Design review of a minibinder for a bacterial prohead serine protease domain

The starting design was a 63-residue minibinder that wrapped three helices, a long loop and two strands around its target, a bacterial prohead serine protease domain-containing protein. All structures and outcomes here were computed by a model, and none was measured.

Target sequence: MRDRGRVRKESIGPRAFAFAVGAPEREINLLVGHSFNQPLASRQGGTLTLVDTDDALSFTAQLPPIDEQPSYMRDAVLNVQGGRMRGLSPGFTVPPRDVVPDAEVEIPEPGNPGVAIRLIQAAVLYELSLVTRPAYEDAEVEARALAAGLTLPGRRRLWL

Starting design: SAEELAEKMKKSPEFKDFLAMIDKDPEAIKKYMEENGDHTVYYEAFNLTVTDDTITSTVEYDR

Predicted starting complex, target first:
Amino acid sequence: MRDRGRVRKESIGPRAFAFAVGAPEREINLLVGHSFNQPLASRQGGTLTLVDTDDALSFTAQLPPIDEQPSYMRDAVLNVQGGRMRGLSPGFTVPPRDVVPDAEVEIPEPGNPGVAIRLIQAAVLYELSLVTRPAYEDAEVEARALAAGLTLPGRRRLWL
Amino acid sequence: SAEELAEKMKKSPEFKDFLAMIDKDPEAIKKYMEENGDHTVYYEAFNLTVTDDTITSTVEYDR
Repeated sequence: MRDRGRVRKESIGPRAFAFAVGAPEREINLLVGHSFNQPLASRQGGTLTLVDTDDALSFTAQLPPIDEQPSYMRDAVLNVQGGRMRGLSPGFTVPPRDVVPDAEVEIPEPGNPGVAIRLIQAAVLYELSLVTRPAYEDAEVEARALAAGLTLPGRRRLWL
Repeated sequence: SAEELAEKMKKSPEFKDFLAMIDKDPEAIKKYMEENGDHTVYYEAFNLTVTDDTITSTVEYDR
């Protein structure tokens, strides 16, 4: 939370996306860079399948044949294969406390009480995106953590 | 449990009103995420596999 004056880590708890994943009438997309103009797959369109368990969230996207792929899709495939895009980023909303009281909680990191963890327990998933790792967000979190004398987040998967 | 919470959400009039507000379009979703700190967190994807015609990922939850 850059504008809150605290270093915060975010953790997505097991099955936090259960509402949207378990509501097959709801659309969920796989995108490039959170852009709805660059879709890779659609659940309602039958090209995105999600499997949510207590241990993991998995997905499979079926792309069209290479000669039918729009250019941005071919670029994304090549960038992932070439190691230039390595990140996954969910796009979601967390209901406010007066709507769903336990949707998120703040807990201190064990052994590091100066770092708060935003534990997300229920969120509405709209999309998953292939992304690069944004250097400026890591640097901003690092600068806030160093100023507060805290251990940096972000060297591990969010969902670990 | 998260499954119990999801079932409660399906029955909540307050949650239905929340969904109606943000499901209007992608800009409403984006605006809500920005105003409430629901921002994108960028992570290394593990088990991200891409062939010419499929993309697959499995991400384990932290216990």

The binder's helices laid Met9, Phe15, Phe18 and Leu19 over a hydrophobic surface including target Phe19, Pro95, Val99 and Val124. Its long loop followed target Arg86 to Ser89, its second strand paired with target Leu57 to Ala61, and its Tyr61 lodged between the target loops around Pro14 and Asp55.

Each variant was made from, and compared with, the working design, meaning the best so far. Mutated residues are the binder's, and the partners they touch are the target's.

1. Asp38→Gly/Glu60→Lys. In the loop, Asp38 had hydrogen-bonded to Val94 and salt-bridged Arg118, but lay near the like-charged Glu104. Strand residue Glu60 had only grazed the target. The variant ranked better and became the working design. The pose shifted, Gly38 and Lys60 made little contact, and binder Asn36 took up bonds to Val94 and Arg118. Glycine's flexibility or reduced repulsion may have helped, though neither mutation was tested alone.

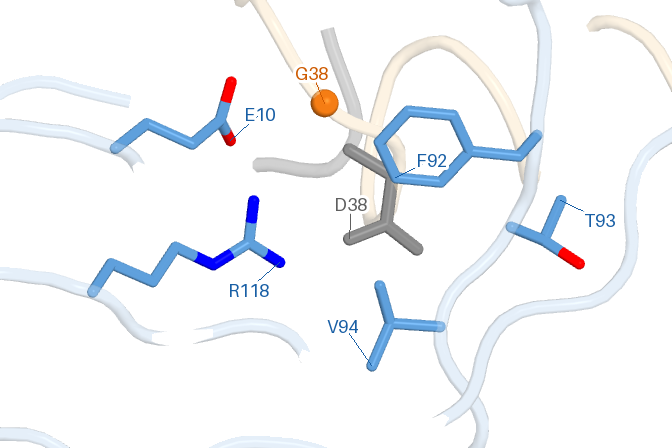
Asp38→Gly near target Val94 and Arg118, with the old side chain gray, the new residue orange and target residues blue. Here and below, any dashes link polar atoms that lie close in one sampled model; the text goes by what most predictions agree on, which may be fewer bonds.

2. Ser57→Asn. Ser57, in the second strand, had rested against Phe59 and paired with its backbone. This ranked far worse. Asn57 kept both interactions, but binder Met33, Asn36 and His39 lost contacts. Asparagine is larger and generally less suited to strands, so it may have strained the fit.

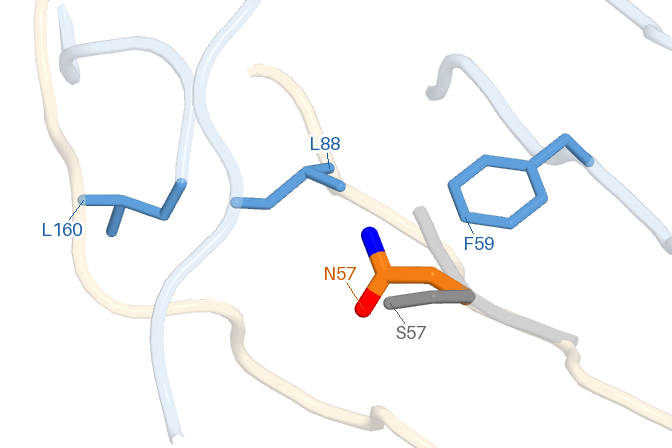
Ser57→Asn beside target Phe59 and Leu88.

3. Val41→Glu/Tyr42→Phe/Glu44→Leu. Along the loop, Val41 had touched Pro134, Tyr42 had paired with the Leu88 backbone, and Glu44 had brushed Arg86. The combination ranked worse. Glu41 made only glancing contacts, Phe42 met Ser89 without the backbone pairing, and Leu44 reached Gly87 and Leu88. A charge at 41 may have suited its largely nonpolar surroundings poorly.

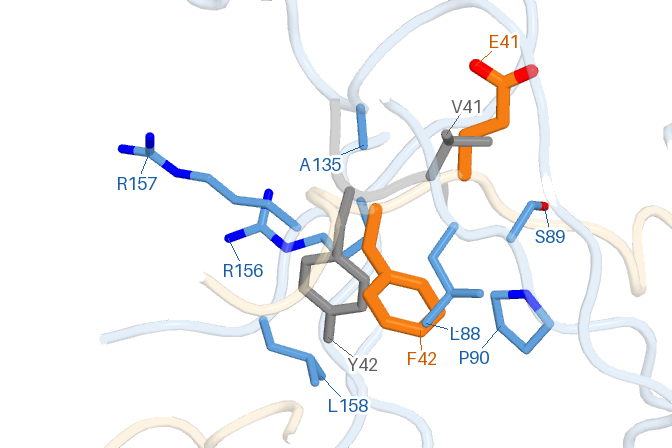
Tyr42→Phe and Val41→Glu near target Leu88, Ser89 and Pro90.

4. Glu44→Leu/Ser57→Asn. Glu44 had been loosely beside Arg86, and Ser57 paired with Phe59. Together the mutations ranked worse. In a shifted pose, Leu44 lay against Arg133 and Pro134 while Asn57 stayed on Phe59. Given variant 2, asparagine was the likelier liability.

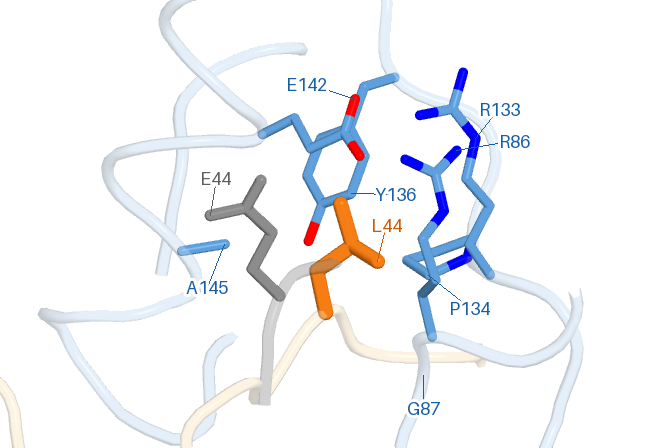
Glu44→Leu with target Arg86, Arg133 and Pro134.

5. Tyr43→Val/Asp62→Ser. Loop residue Tyr43 had hydrogen-bonded to Arg86, and Asp62, near the C-terminus, to Ser11 and Ile12. The ranking hardly moved, and the working design stood. Val43 paired with the Leu88 backbone, while Ser62 kept only the backbone bond to Ile12. Gains and losses may have cancelled.

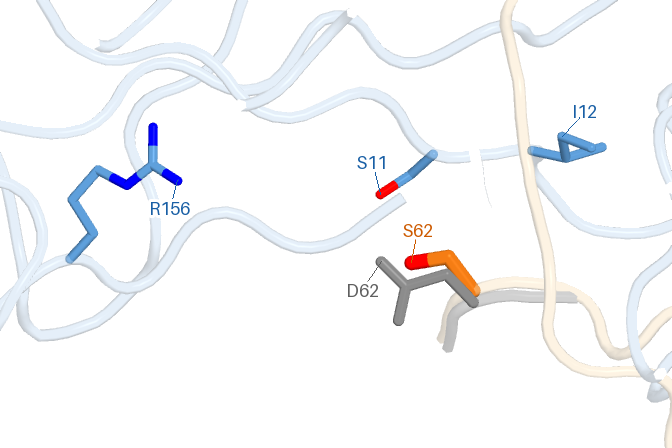
Asp62→Ser beside target Ser11 and Ile12.

6. Asn36→Trp/Val41→Leu/Tyr43→Val. Asn36, ending the third helix, had bonded through its backbone to Val94 and Arg118; Val41 had touched Pro134, and Tyr43 had held Arg86. The result ranked worse. Leu41 reached Glu10 and Ile12, and Val43 paired with Leu88, but Trp36 found no lasting partner. Losing that helix-end anchor was a plausible cause.

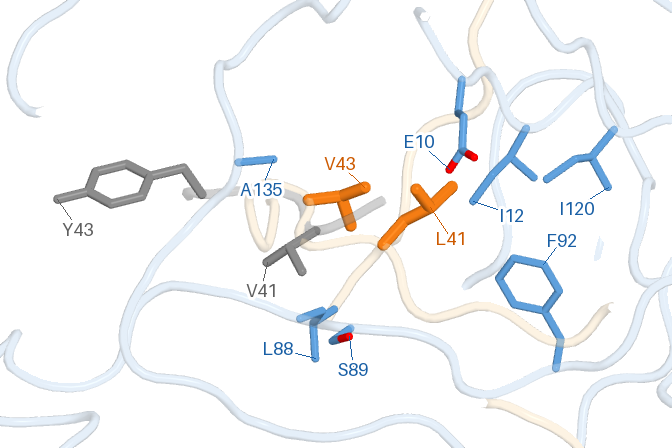
Val41→Leu and Tyr43→Val near target Glu10, Ile12 and Leu88.

7. Ala2→Val/Phe15→Leu/Phe18→Met. In the helices, Ala2 had touched Arg15, and the phenylalanines together had covered Phe19, Pro95, Pro96, Val99 and Val124. This variant ranked far worse. Val2 added Gln121, but Leu15 lost Phe19 and Val124, and Met18 lost Pro96 and Val99. The broad aromatic rings probably filled this surface better than their replacements.

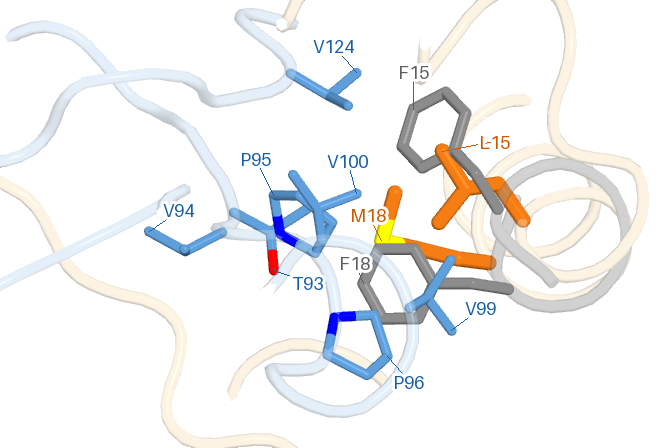
Phe15→Leu and Phe18→Met over target Pro95, Val99 and Val124.

8. Ala45→Ser/Tyr61→Ser. Ala45 had paired with the Arg86 backbone. Tyr61 had filled a pocket including Ile12, Pro14, Phe17 and Leu57, hydrogen-bonding to target Asp52. The pair ranked worse. Ser45 lost its pairing, and Ser61 retained only Pro14 and Asp55. Emptying the pocket likely contributed.

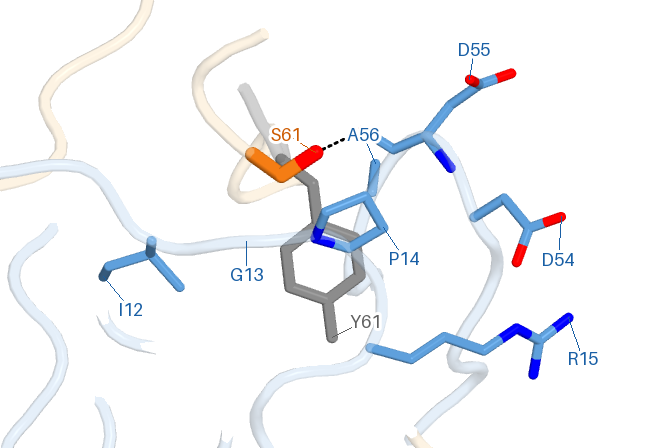
Tyr61→Ser among target Ile12, Pro14 and Asp55.

9. Asp62→Leu. Asp62 had hydrogen-bonded to Ser11 and paired with the Ile12 backbone. Leucine ranked worse. It kept the pairing and touched Ser11 without bonding to it. Serine had lost that same bond in variant 5 without an overall penalty, so a greasy side chain near the chain end may have been the problem.

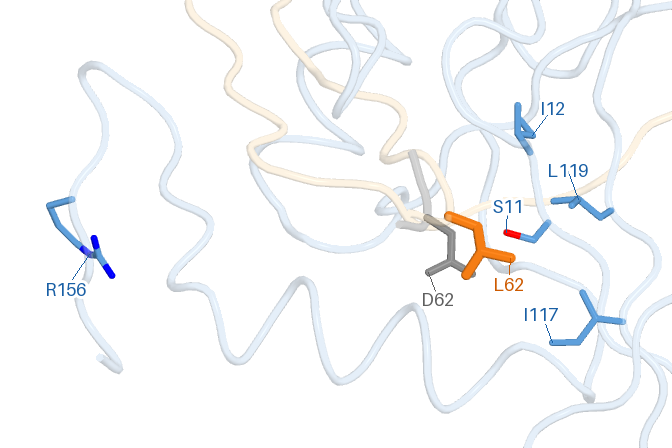
Asp62→Leu with target Ser11 and Ile12.

10. Thr56→Glu. Thr56, in the second strand, had hydrogen-bonded to Thr60. The variant ranked about the same and was not kept. Glu56 leaned on Thr60 instead, suggesting that the bond was dispensable.

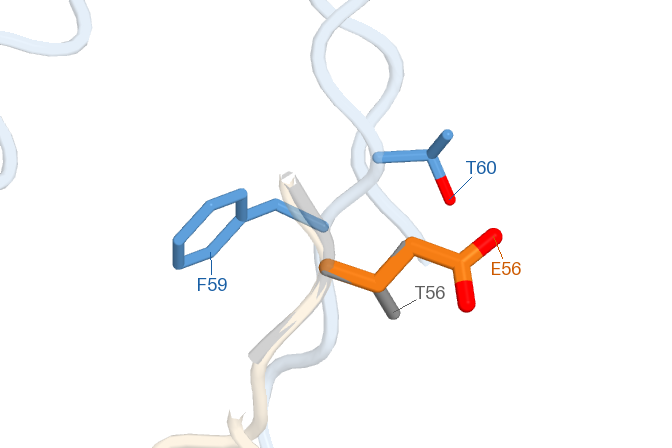
Thr56→Glu across from target Phe59 and Thr60.

11. His39→Tyr/Tyr43→Asp/Thr58→Ser. His39 had contacted Met1 and Glu10, Tyr43 had held Arg86, and Thr58 had met target Ala56 and Ser58. This set ranked better and was carried forward. Tyr39 lay against His34, Asp43 paired with the Leu88 backbone, and the new serine kept the bond to target Ser58. Binder Val41 also gained Glu10 and Ile12, so a reseated loop may explain the gain, though no single mutation can be credited.

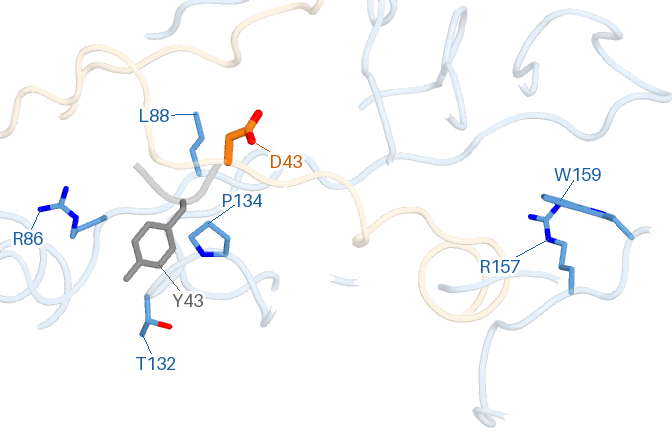
Tyr43→Asp near target Arg86 and Leu88.

12. Asp53→Phe/Tyr61→Trp. Asp53, in the turn between the strands, had bonded through its backbone to Gln62 and Leu63, while Tyr61 occupied its pocket. The two ranked worse. Phe53 gained Pro65 but lost Gln62. Trp61 stayed in the pocket, exchanging the bond to target Asp52 for one to the Thr53 backbone. Those changed bonds, or binder Val41's loss of Glu10 and Ile12, may have mattered.

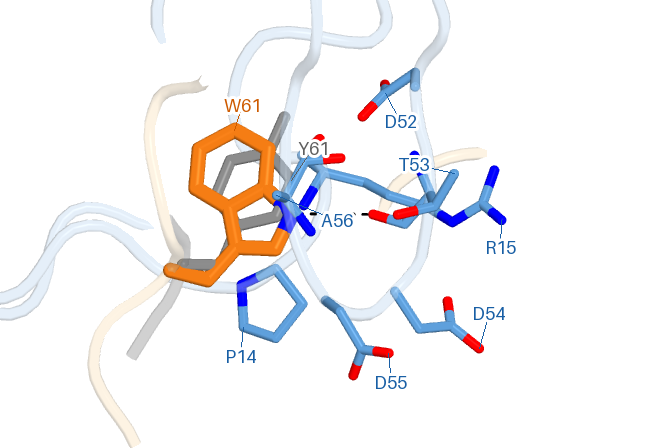
Tyr61→Trp among target Pro14, Asp52 and Thr53.

13. Gly38→Met/Thr40→Tyr/Ala45→Gln. Gly38 had skimmed Pro90 to Phe92, Thr40 had hydrogen-bonded to Glu10, and Ala45 had paired with Arg86. The bulkier loop ranked worse. Met38 met Glu10, Tyr40 reached Ile12 and Ser89, and Gln45 bonded to the Met85 backbone. Binder Tyr39 and Val41 lost partners, suggesting that the larger residues displaced their neighbors.

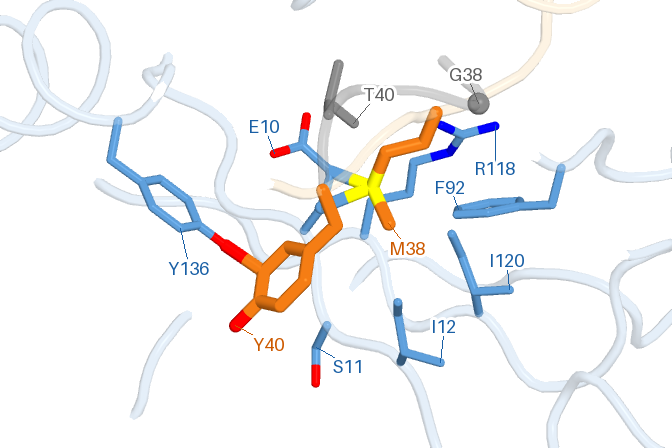
Thr40→Tyr and Gly38→Met near target Glu10 and Ile12, with the old binder overlaid on the new pose.

14. Glu35→Gln/Ser57→Leu/Val59→Tyr. Helical Glu35 had no stable partner; Ser57 and Val59 had paired with Phe59 and Leu57, and Val59 had also touched Leu88. This variant ranked worse. Gln35 stayed free and the pairing survived, while the leucine added Leu88 and the tyrosine added Ile12, Phe17 and Pro90. Binder Val41 lost contacts, so the enlarged strand may have crowded the loop.

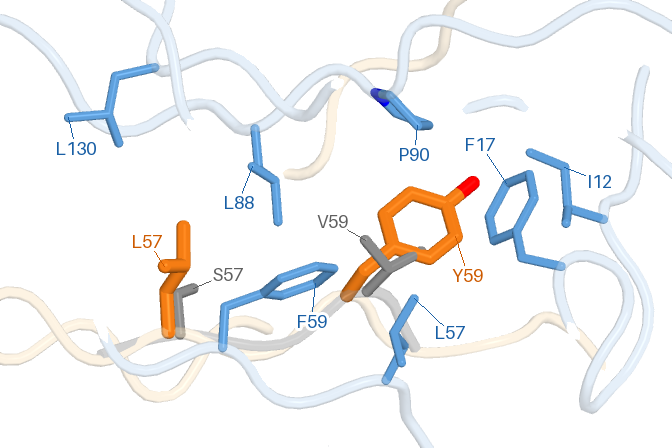
Val59→Tyr and Ser57→Leu against target Ile12, Phe59 and Leu88.

15. Glu44→Leu. By this point Glu44 formed a salt bridge with Arg86. The mutation ranked better and joined the working design. Leu44 settled among Val80, Arg86, Gly87, Leu88 and Leu130 and paired with the Arg86 backbone. Hydrophobic burial probably outweighed the salt bridge. In variants 3 and 4, with other mutations and an earlier loop, this leucine had not reached Val80 or Leu130.

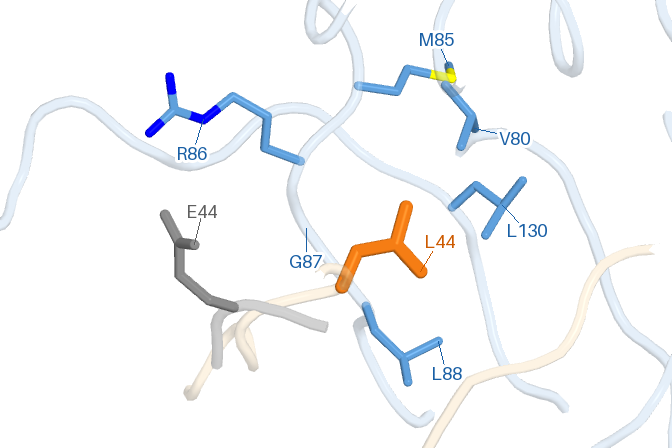
Glu44→Leu among target Val80, Leu88 and Leu130, with the old binder overlaid on the new pose.

16. Gly37→Tyr/Asp52→Tyr/Thr56→Met. Gly37 had bonded to Arg118 and Thr56 to Thr60, while binder Asp52 had contacted Ile66 and Gln69 and salt-bridged Arg74. The trio ranked far worse. Tyr37 moved to His34, Tyr52 lost the salt bridge, and Met56 merely touched Thr60. Binder Asn36 and Tyr39 also lost hydrogen bonds. Removing either the flexible glycine or the charge pair could have been responsible.

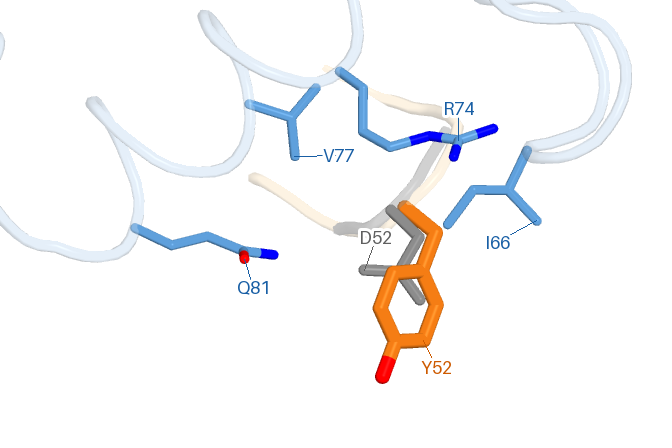
Asp52→Tyr near target Ile66 and Arg74.

17. Ser57→Asn. With the loop revised, Ser57 still paired with Phe59. Asparagine ranked worse here too. It preserved the pairing and added Leu88, but binder Tyr42 stopped resting against that residue, again suggesting limited room at 57.

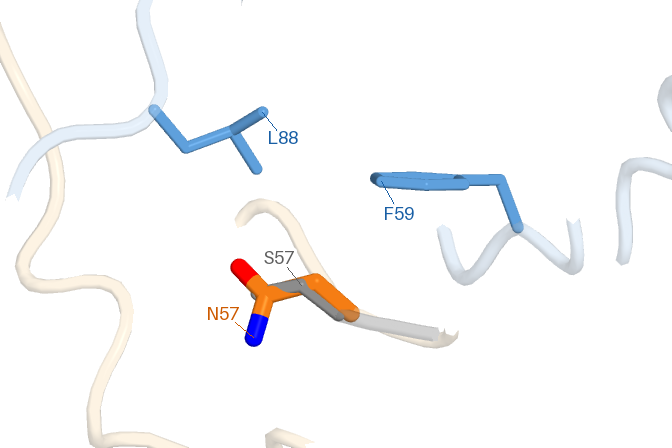
Ser57→Asn with target Phe59 and Leu88.

18. Asp53→Asn. Asp53 had touched Leu63 and bonded through its backbone to Gln62 and Leu63. The ranking was essentially unchanged, and aspartate stayed. Asn53 reproduced those contacts, so the charge appeared unimportant.

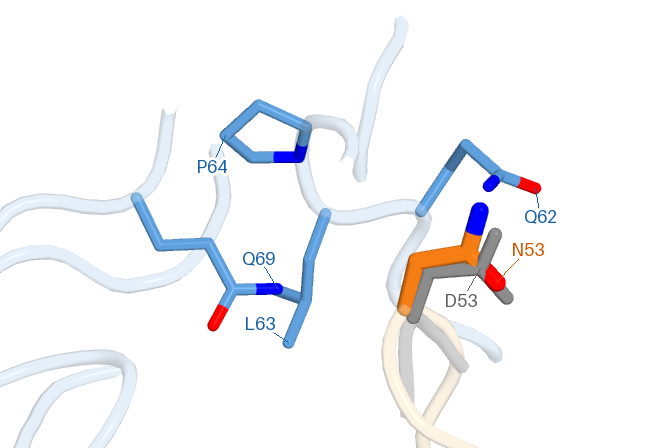
Asp53→Asn beside target Gln62 and Leu63.

19. Tyr42→Phe/Thr56→Glu. Tyr42 had nestled against Ile12, Leu88 and Pro90, and Thr56 had bonded to Thr60. This ranked about level with the working design and was not adopted. Both replacements kept those interactions, suggesting that the ring at 42 mattered more than its hydroxyl.

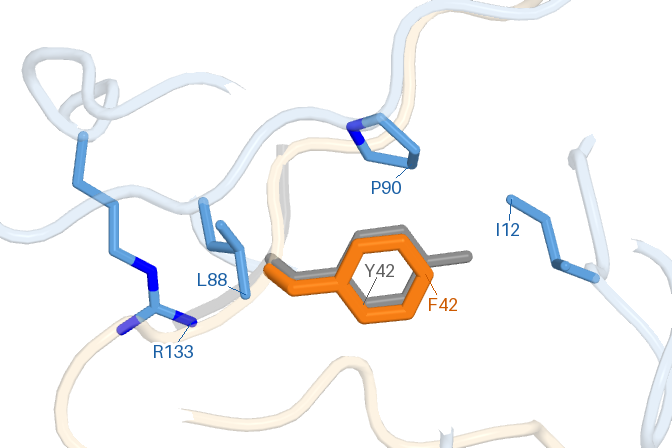
Tyr42→Phe against target Ile12, Leu88 and Pro90.

The best design was variant 15, carrying Asp38→Gly/His39→Tyr/Tyr43→Asp/Glu44→Leu/Thr58→Ser/Glu60→Lys. It ranked far better than the start, and its interface was predicted with confidence.

Final design: SAEELAEKMKKSPEFKDFLAMIDKDPEAIKKYMEENGGYTVYDLAFNLTVTDDTITSSVKYDR

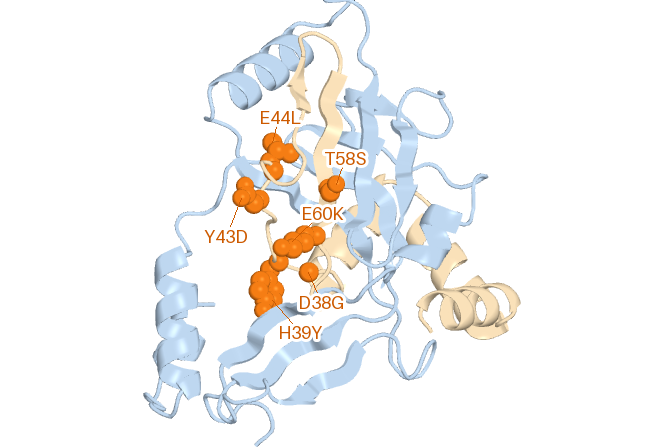
The final complex, with the target pale blue, the binder pale orange and side chains changed from the start as orange spheres.

The predictions favored aromatic rings at binder positions 15 and 18 over the surface around target Pro95, and tyrosine at 61 in the pocket by target Pro14. In the binder's loop they favored leucine at 44, seated against target Val80, Leu88 and Leu130, the only gain traced to one mutation. Tyrosine or phenylalanine served at 42. The paired strand fared best with compact serine and valine at 57 and 59, while 53 and 56 tolerated polar substitutions.

The predictions disfavored asparagine at binder position 57 and leucine at 62. Less certainly, because the mutations came in groups, they disfavored bulk at 36 to 38, a charge at 41, and losing the acid at 52 that faced target Arg74. Larger side chains that gained contacts while dislodging the loop generally ranked worse.